Reshaping a nanobody against a SmpA/OmlA lipoprotein

The starting design is a 114-residue nanobody that sits side-on against a SmpA/OmlA domain-containing lipoprotein from Bacillales, touching it through framework residues as well as CDR2 and CDR3. Every structure and outcome here is computed, and none has been checked by experiment.

Target sequence: MKAWVKLLFTLVLVFSLTACDKAFDGEKWSENPEERGSMMGSLQKKHELKGMTEDEIVELLGEPSSKQEEEEERQFVYYLGRASLGVDDSLLRLYFSEDGIVESYRITND

Starting nanobody: DVQLQESGGGLVQAGGSLRLSCAASGSTFEVSSRGWWRQAPGKEREFVARIKKNTTIPLADSVKGRFTISIDSAENTLALQMNRLKPEDTAVYYCFARDDSFYWGQGTQVTVSS

Here is the predicted structure of the unmutated complex.
């Protein structure tokens, strides 16, 4: 691939990534699930999710898209919209301690 | 604005104890949540302990039974009593407070030698 084509492709990717940070708002989060991924940066800046209880997460983000218990771990899963290529879902996974406290979270593509 | 200042960190041998303190100054608004968080080298910051108003939220699994969080409201101080310290407790410990905004202290180093 020619160097100028690589440069063009690189610039487009960088620009697209920097343009995805929308302000988190609980009402917009609830009403516009397809836009949740763009609010993740703001959400993390406004809230420290680690250490929140299950009830506090539901108060902040609403009911999760699904609740799962795998290998004796509880998690809430929130749909964040389609991944950038449109073939996978982007998901926020919150992992809870034995006492229902967020220990970690990850954004995954499934 | 709330300003938070941690103290009480240092070097301690495994099995020992330390007591961290966090003094708050600034805004007169009552904070709704206060707590302690830590970050070890090369790791993500992790939750340690939190008090919501006057109720202790369950501590992180890794420290429950060993650490105790408390508030001295007369001195407006948050404390973390750390007992039976282990080398894996080595981290920078941050004080946290939240109301409409959230506030972090600058951190205090705790080093537990074996």

Numbering runs sequentially along each chain, with no antibody scheme. The nanobody's framework meets a target loop: W37, F47 and W104 pack against it, while E44 and R45 form salt bridges with target K50 and E48, respectively. In CDR2, R50 and K52 pair with target E56, and I57 and P58 lie against target I101. CDR3 reaches target K45, K46 and H47.

All substitutions are in the nanobody. Each mutant is built from, and compared with, the best design so far, called the reference.

The predicted effect of R98W+F102S on binding is favorable. In CDR3, tryptophan keeps arginine's hydrogen bond to the backbone of target K46 and trades a hydrogen bond with H47 for packing against it. Serine only grazes the K45 and K46 that phenylalanine leaned on, and nanobody K64 loses its salt bridge to target E98. Removing a positive charge near two lysines may help, but this mutant cannot separate the substitutions. It becomes the reference.

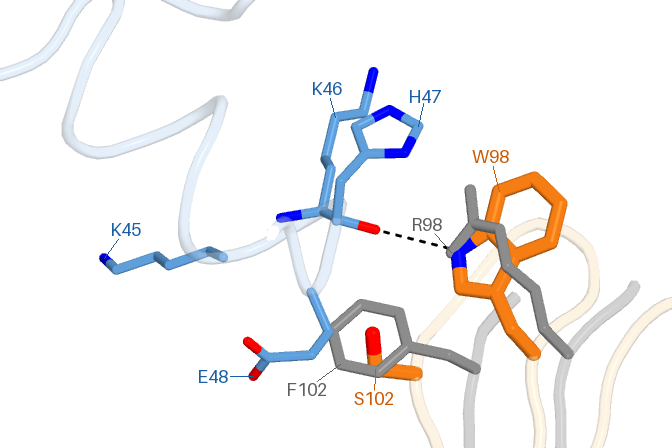
R98W+F102S beside target K45, K46, H47 and E48, with old side chains in gray, new ones in orange and target residues in blue. Throughout, dashed lines are the polar contacts of just the one model drawn; only those that persist from model to model count as bonds in the text.

Introduce S32N and what you get is an improvement in predicted binding. Neither serine nor asparagine at this CDR1 position holds a contact with the target. Nanobody F47 gains packing against target K50, so the benefit may be indirect. S32N joins the reference.

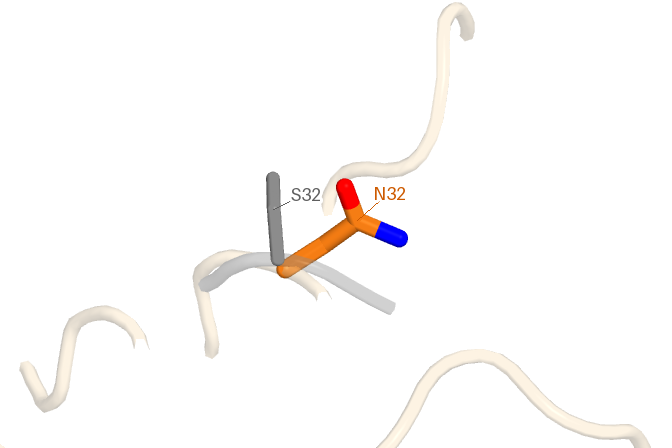
S32N, with no target residue near enough to draw.

For P58I+S101A, predicted affinity is far lower than the reference's. Nanobody P58 normally rests against target D99 and I101, while S101 in CDR3 has no steady contact. The mutant has no reliable pose, so there are no new contacts to interpret.

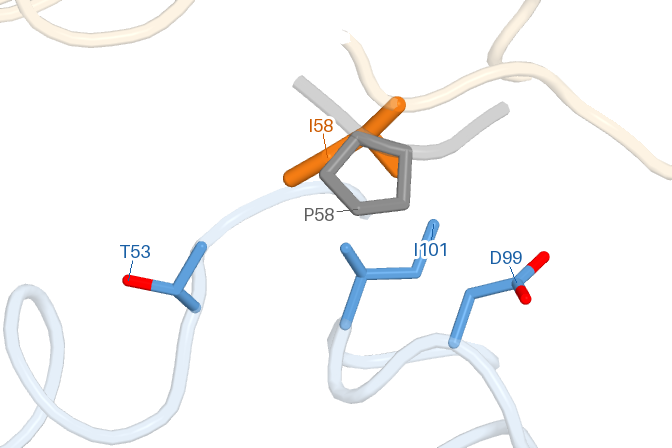
P58I near target T53, D99 and I101.

Here's what P58I+F96M+S101A does to this binder: it lowers predicted affinity. Isoleucine touches target I101 but misses D99, and its neighbor I57 comes away from target T53 and I101. In CDR3, methionine only brushes target E48, where phenylalanine packed, and alanine grazes K46. Nanobody W37 also loses target K50. Added hydrogen bonds from W98 to target H47 and from S102 to the K46 backbone apparently do not compensate.

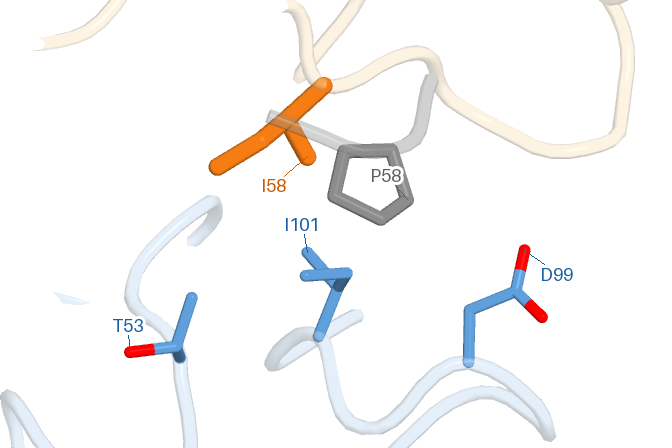
P58I in the triple mutant, with target T53, D99 and I101.

P58I, applied alone, yields a much looser predicted binder, with no dependable pose. This shows that replacing the proline is enough to do harm. Its ring restricts the backbone and may hold CDR2 in shape against target D99 and I101, which isoleucine could not do in the same way.

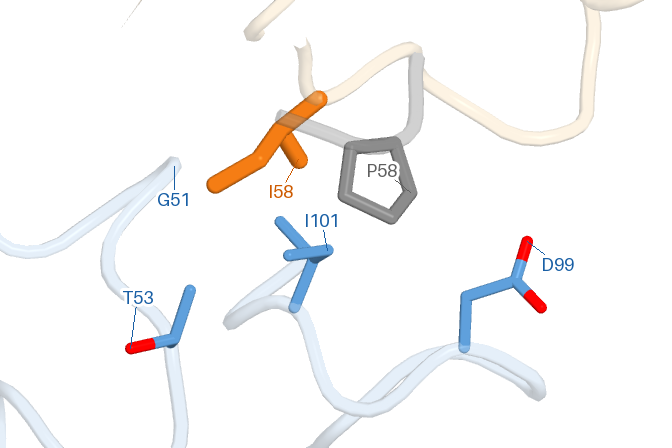
P58I laid onto the reference pose, with target G51, T53, D99 and I101.

The effect of D99G on modelled binding is strongly detrimental. This is the nanobody's own D99, in CDR3, and neither it nor the glycine keeps a target contact. Next door, however, W98 loses its hydrogen bond to the target K46 backbone. Glycine may make the loop too flexible, and easing a like-charge approach between nanobody D61 and target E98 does not save it.

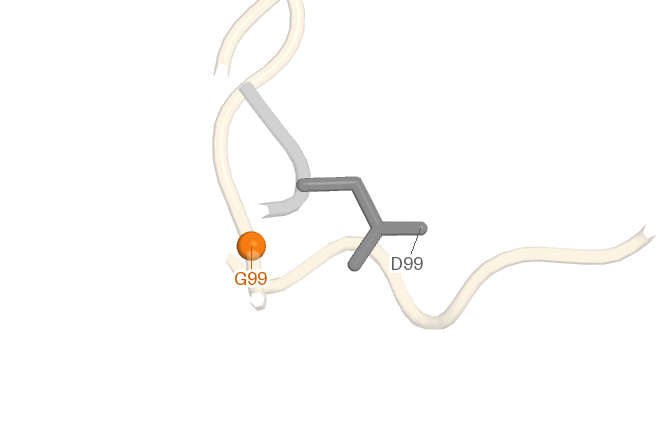
Nanobody D99G, with no target residue within drawing range.

Introduce I57T and you get a steep decline in predicted binding, with no trustworthy pose. Isoleucine in CDR2 packs against target T53 and I101. Threonine is also branched, but it is smaller and carries a hydroxyl, so it probably covers this greasy patch poorly.

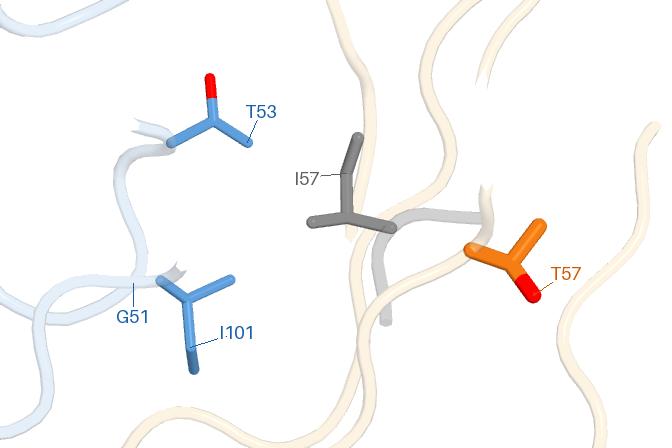
I57T beside target G51, T53 and I101.

For K52D, expected affinity is far below the reference's, and the mutant finds no convincing pose. The CDR2 lysine lies along target E56 and forms a salt bridge with it. Aspartate would remove that attraction and bring a negative charge toward another.

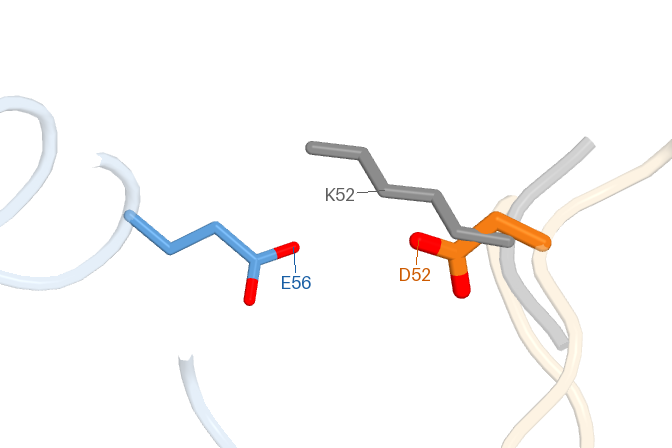
K52D laid onto the reference pose, with target E56.

Here's what R50K does: it sharply lowers predicted affinity and leaves the pose uncertain. Arginine in CDR2 does two jobs, hydrogen bonding to the backbone of target G51 and pairing with E56. Lysine keeps the charge, so the reach and multiple donors of arginine's broad tip seem to matter too.

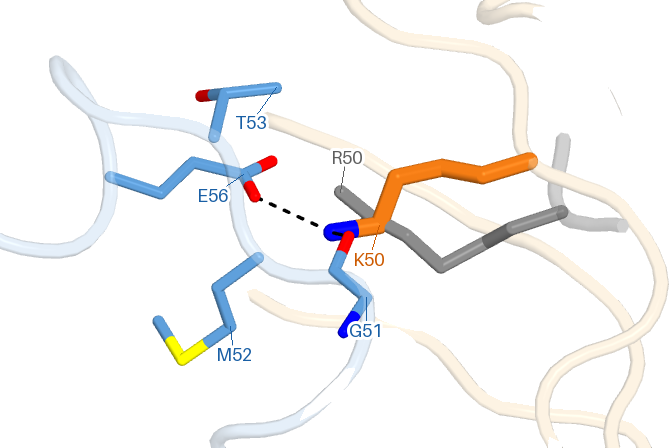
R50K among target G51, M52, T53 and E56.

E30S+P58I, applied to the reference, yields a far weaker predicted binder without a reliable pose. Nanobody E30, in CDR1, has no steady target contact to lose. Serine there does not rescue the replacement of the proline that meets target D99 and I101.

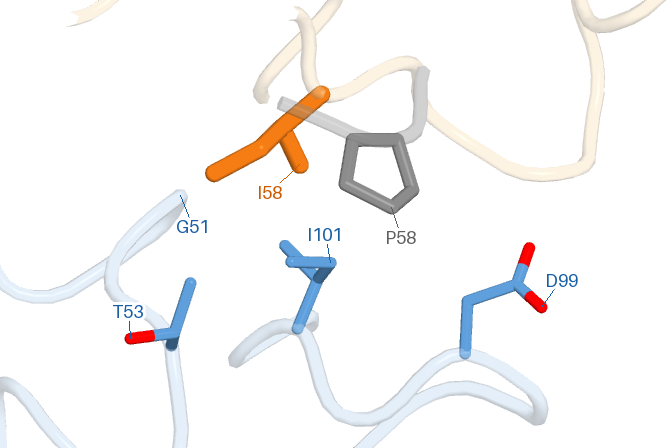
P58I from the double mutant, laid onto the reference pose with target G51, T53, D99 and I101.

The predicted effect of K52Q is severely detrimental, and no clear pose emerges. Glutamine is fairly long and can donate hydrogen bonds, but it cannot form lysine's salt bridge with target E56. That suggests avoiding repulsion is not enough here, and the positive charge itself is useful.

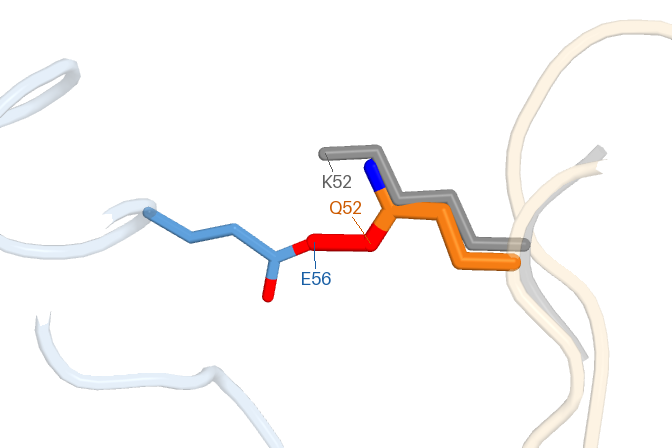
K52Q beside target E56.

Introduce R50Y+F96Y+S102K and you get a large drop in predicted binding, with no settled pose. The substitutions remove arginine's link to target G51 and E56, add a hydroxyl to the ring against E48, and put lysine where serine now hydrogen bonds to the K46 backbone. Losing the arginine is a likely cause, but the three cannot be disentangled.

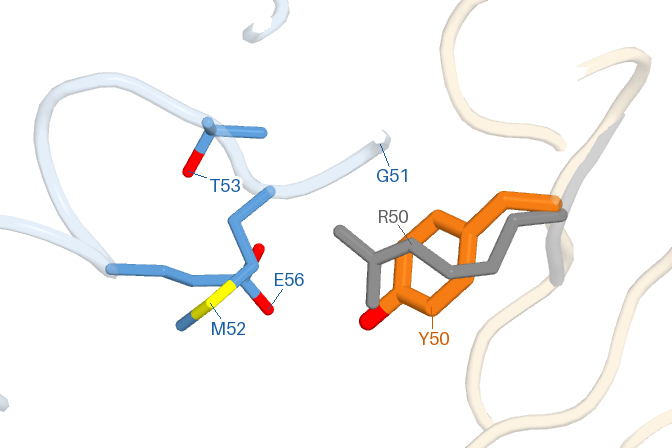
R50Y laid onto the reference pose, with target G51, M52, T53 and E56.

For R50L+P58M, computed affinity is much lower than the reference's, and the pose is unresolved. Leucine can supply neither the hydrogen bond to target G51 nor the salt bridge to E56. Methionine replaces the rigid proline against target D99 and I101. Either could be responsible.

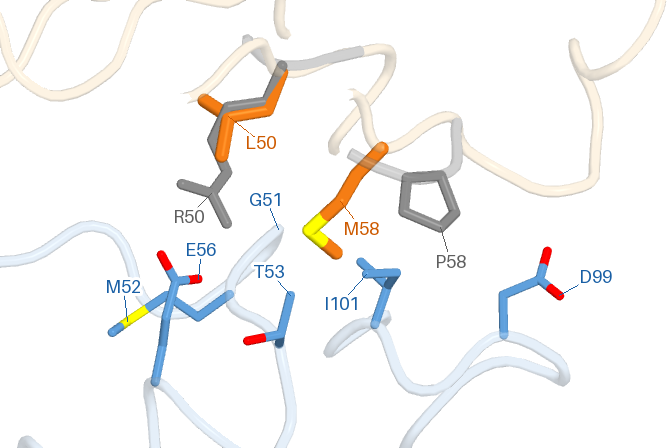
R50L+P58M laid onto the reference pose, with target G51, M52, T53, E56, D99 and I101.

Here's what P58M does by itself: it greatly reduces predicted affinity, leaving no credible pose. Flexible methionine serves no better than branched isoleucine against target D99 and I101. Proline's shape therefore seems more important than simply having something hydrophobic there.

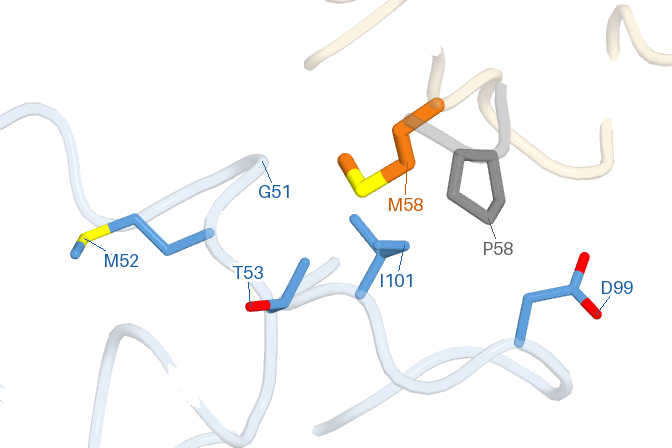
P58M laid onto the reference pose, with target G51, M52, T53, D99 and I101.

K52A, applied to the reference, yields a looser predicted binder. Alanine loses hold of target E56, nanobody W37 and F47 lose their packing on target K50, and I57 loses T53. This again points to the salt bridge, though the contacts do not explain why alanine costs less than glutamine.

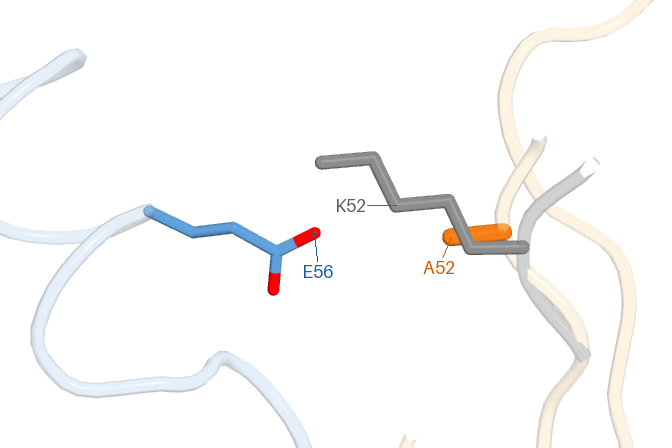
K52A beside target E56.

The effect of W98Y on predicted binding is detrimental. Tryptophan packs against target H47 and hydrogen bonds to the K46 backbone, whereas tyrosine only skims both residues. An aromatic ring alone seems insufficient, perhaps because tryptophan's larger surface and ring NH fit this spot better.

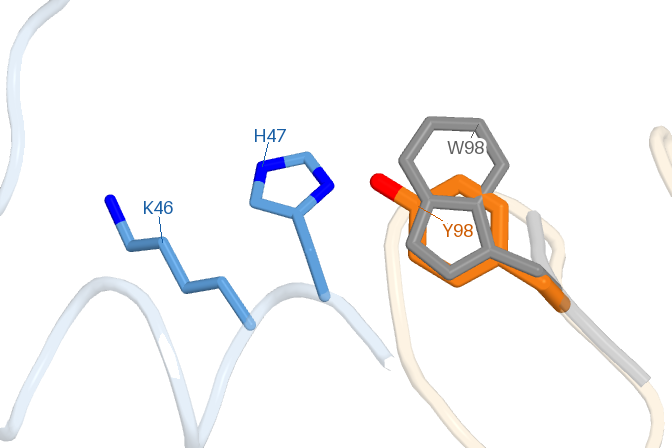
W98Y beside target K46 and H47.

Introduce W98R, restoring the starting residue, and you get a decline in predicted binding. Arginine hydrogen bonds to target H47 and the K46 backbone, and nanobody K64 regains target E98. But the packing on H47 goes, as does that of nanobody W37 on target K50. Tested alone, tryptophan beats arginine, plausibly because covering the histidine is worth more than hydrogen bonding to it.

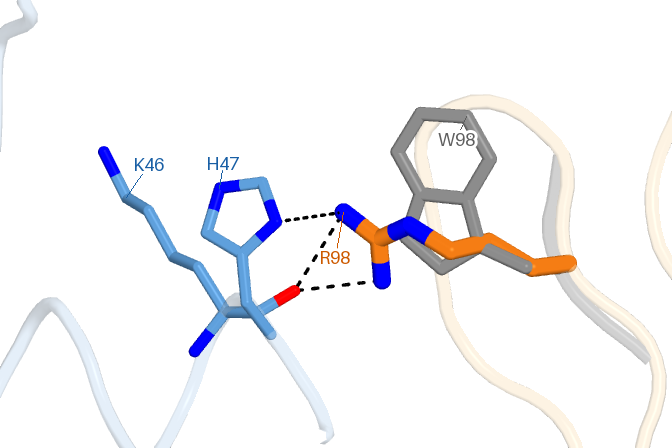
W98R with target K46 and H47, the reference nanobody laid onto the mutant's pose.

For T28I+F96M+S101A, predicted affinity is higher than the reference's. Position 28 in CDR1 has no steady target contact before or after. Methionine takes over phenylalanine's packing against target E48, alanine grazes K46, and nanobody W37 loses its packing on target K50. These contacts do not explain the gain, and no single substitution can claim it. All three enter the reference.

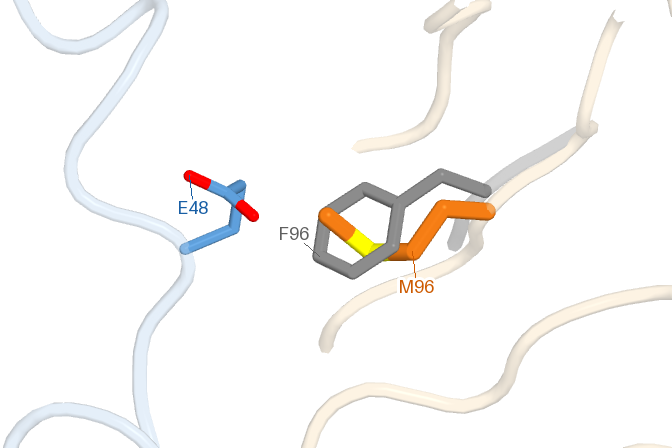
F96M beside target E48.

Here's what E30S+T56K+P58I does to this binder: it markedly lowers predicted affinity. Positions 30 and 56 hold no target contact before or after, so the new CDR2 lysine gains no salt bridge. Isoleucine touches target I101 but not D99, and nanobody I57 loses target T53. The result fits the other losses on replacing P58.

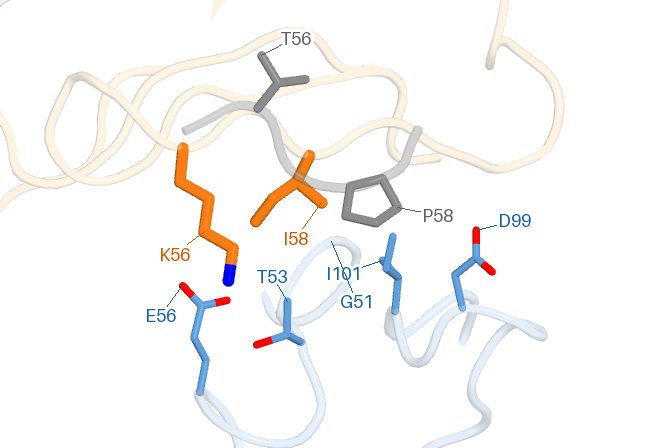
T56K and P58I with target G51, T53, E56, D99 and I101.

The best design overall carries T28I+S32N+F96M+R98W+S101A+F102S. It is predicted to bind far better than the starting nanobody, with a confidently modelled interface.

Its sequence: DVQLQESGGGLVQAGGSLRLSCAASGSIFEVNSRGWWRQAPGKEREFVARIKKNTTIPLADSVKGRFTISIDSAENTLALQMNRLKPEDTAVYYCMAWDDASYWGQGTQVTVSS

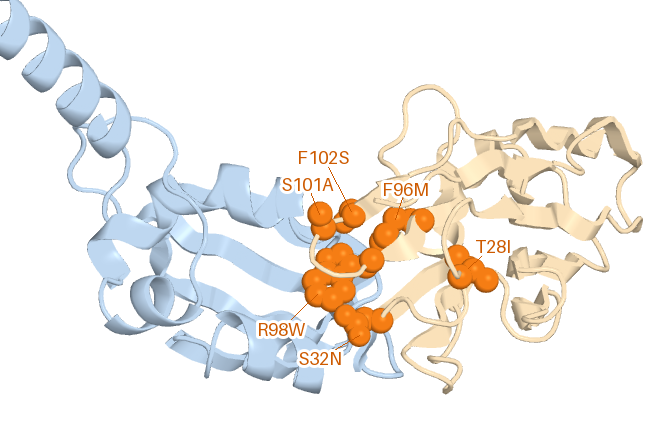
The whole final complex, with the target in pale blue, the nanobody in pale orange and side chains that differ from the start as orange spheres.

For this target, the predictions favor keeping the CDR2 contacts intact. Target E56 wants positive partners: arginine at nanobody position 50, which also reaches the G51 backbone, and lysine at 52. The patch formed by target T53, D99 and I101 favors hydrophobic isoleucine at 57 beside rigid proline at 58. In CDR3, tryptophan at 98 is the preferred cover for target H47. Serine at 102 hydrogen bonds to the K46 backbone and methionine at 96 packs against E48, though neither is tested alone.

The framework completes the modelled interface, with aromatic W37, F47 and W104 against target E48, K50, G51 and I101. Nanobody E44 pairs with target K50 and R106, R45 with E48, and K64 with D99. Nanobody D61 remains near the acidic target E98, D99 and E103, a possible liability that no substitution tests.

The predictions argue against replacing R50, even with lysine, removing the charge of K52, putting threonine at 57 or giving up P58. They also disfavor tyrosine or arginine at 98 and glycine at nanobody position 99, which seems to matter without touching the target at all.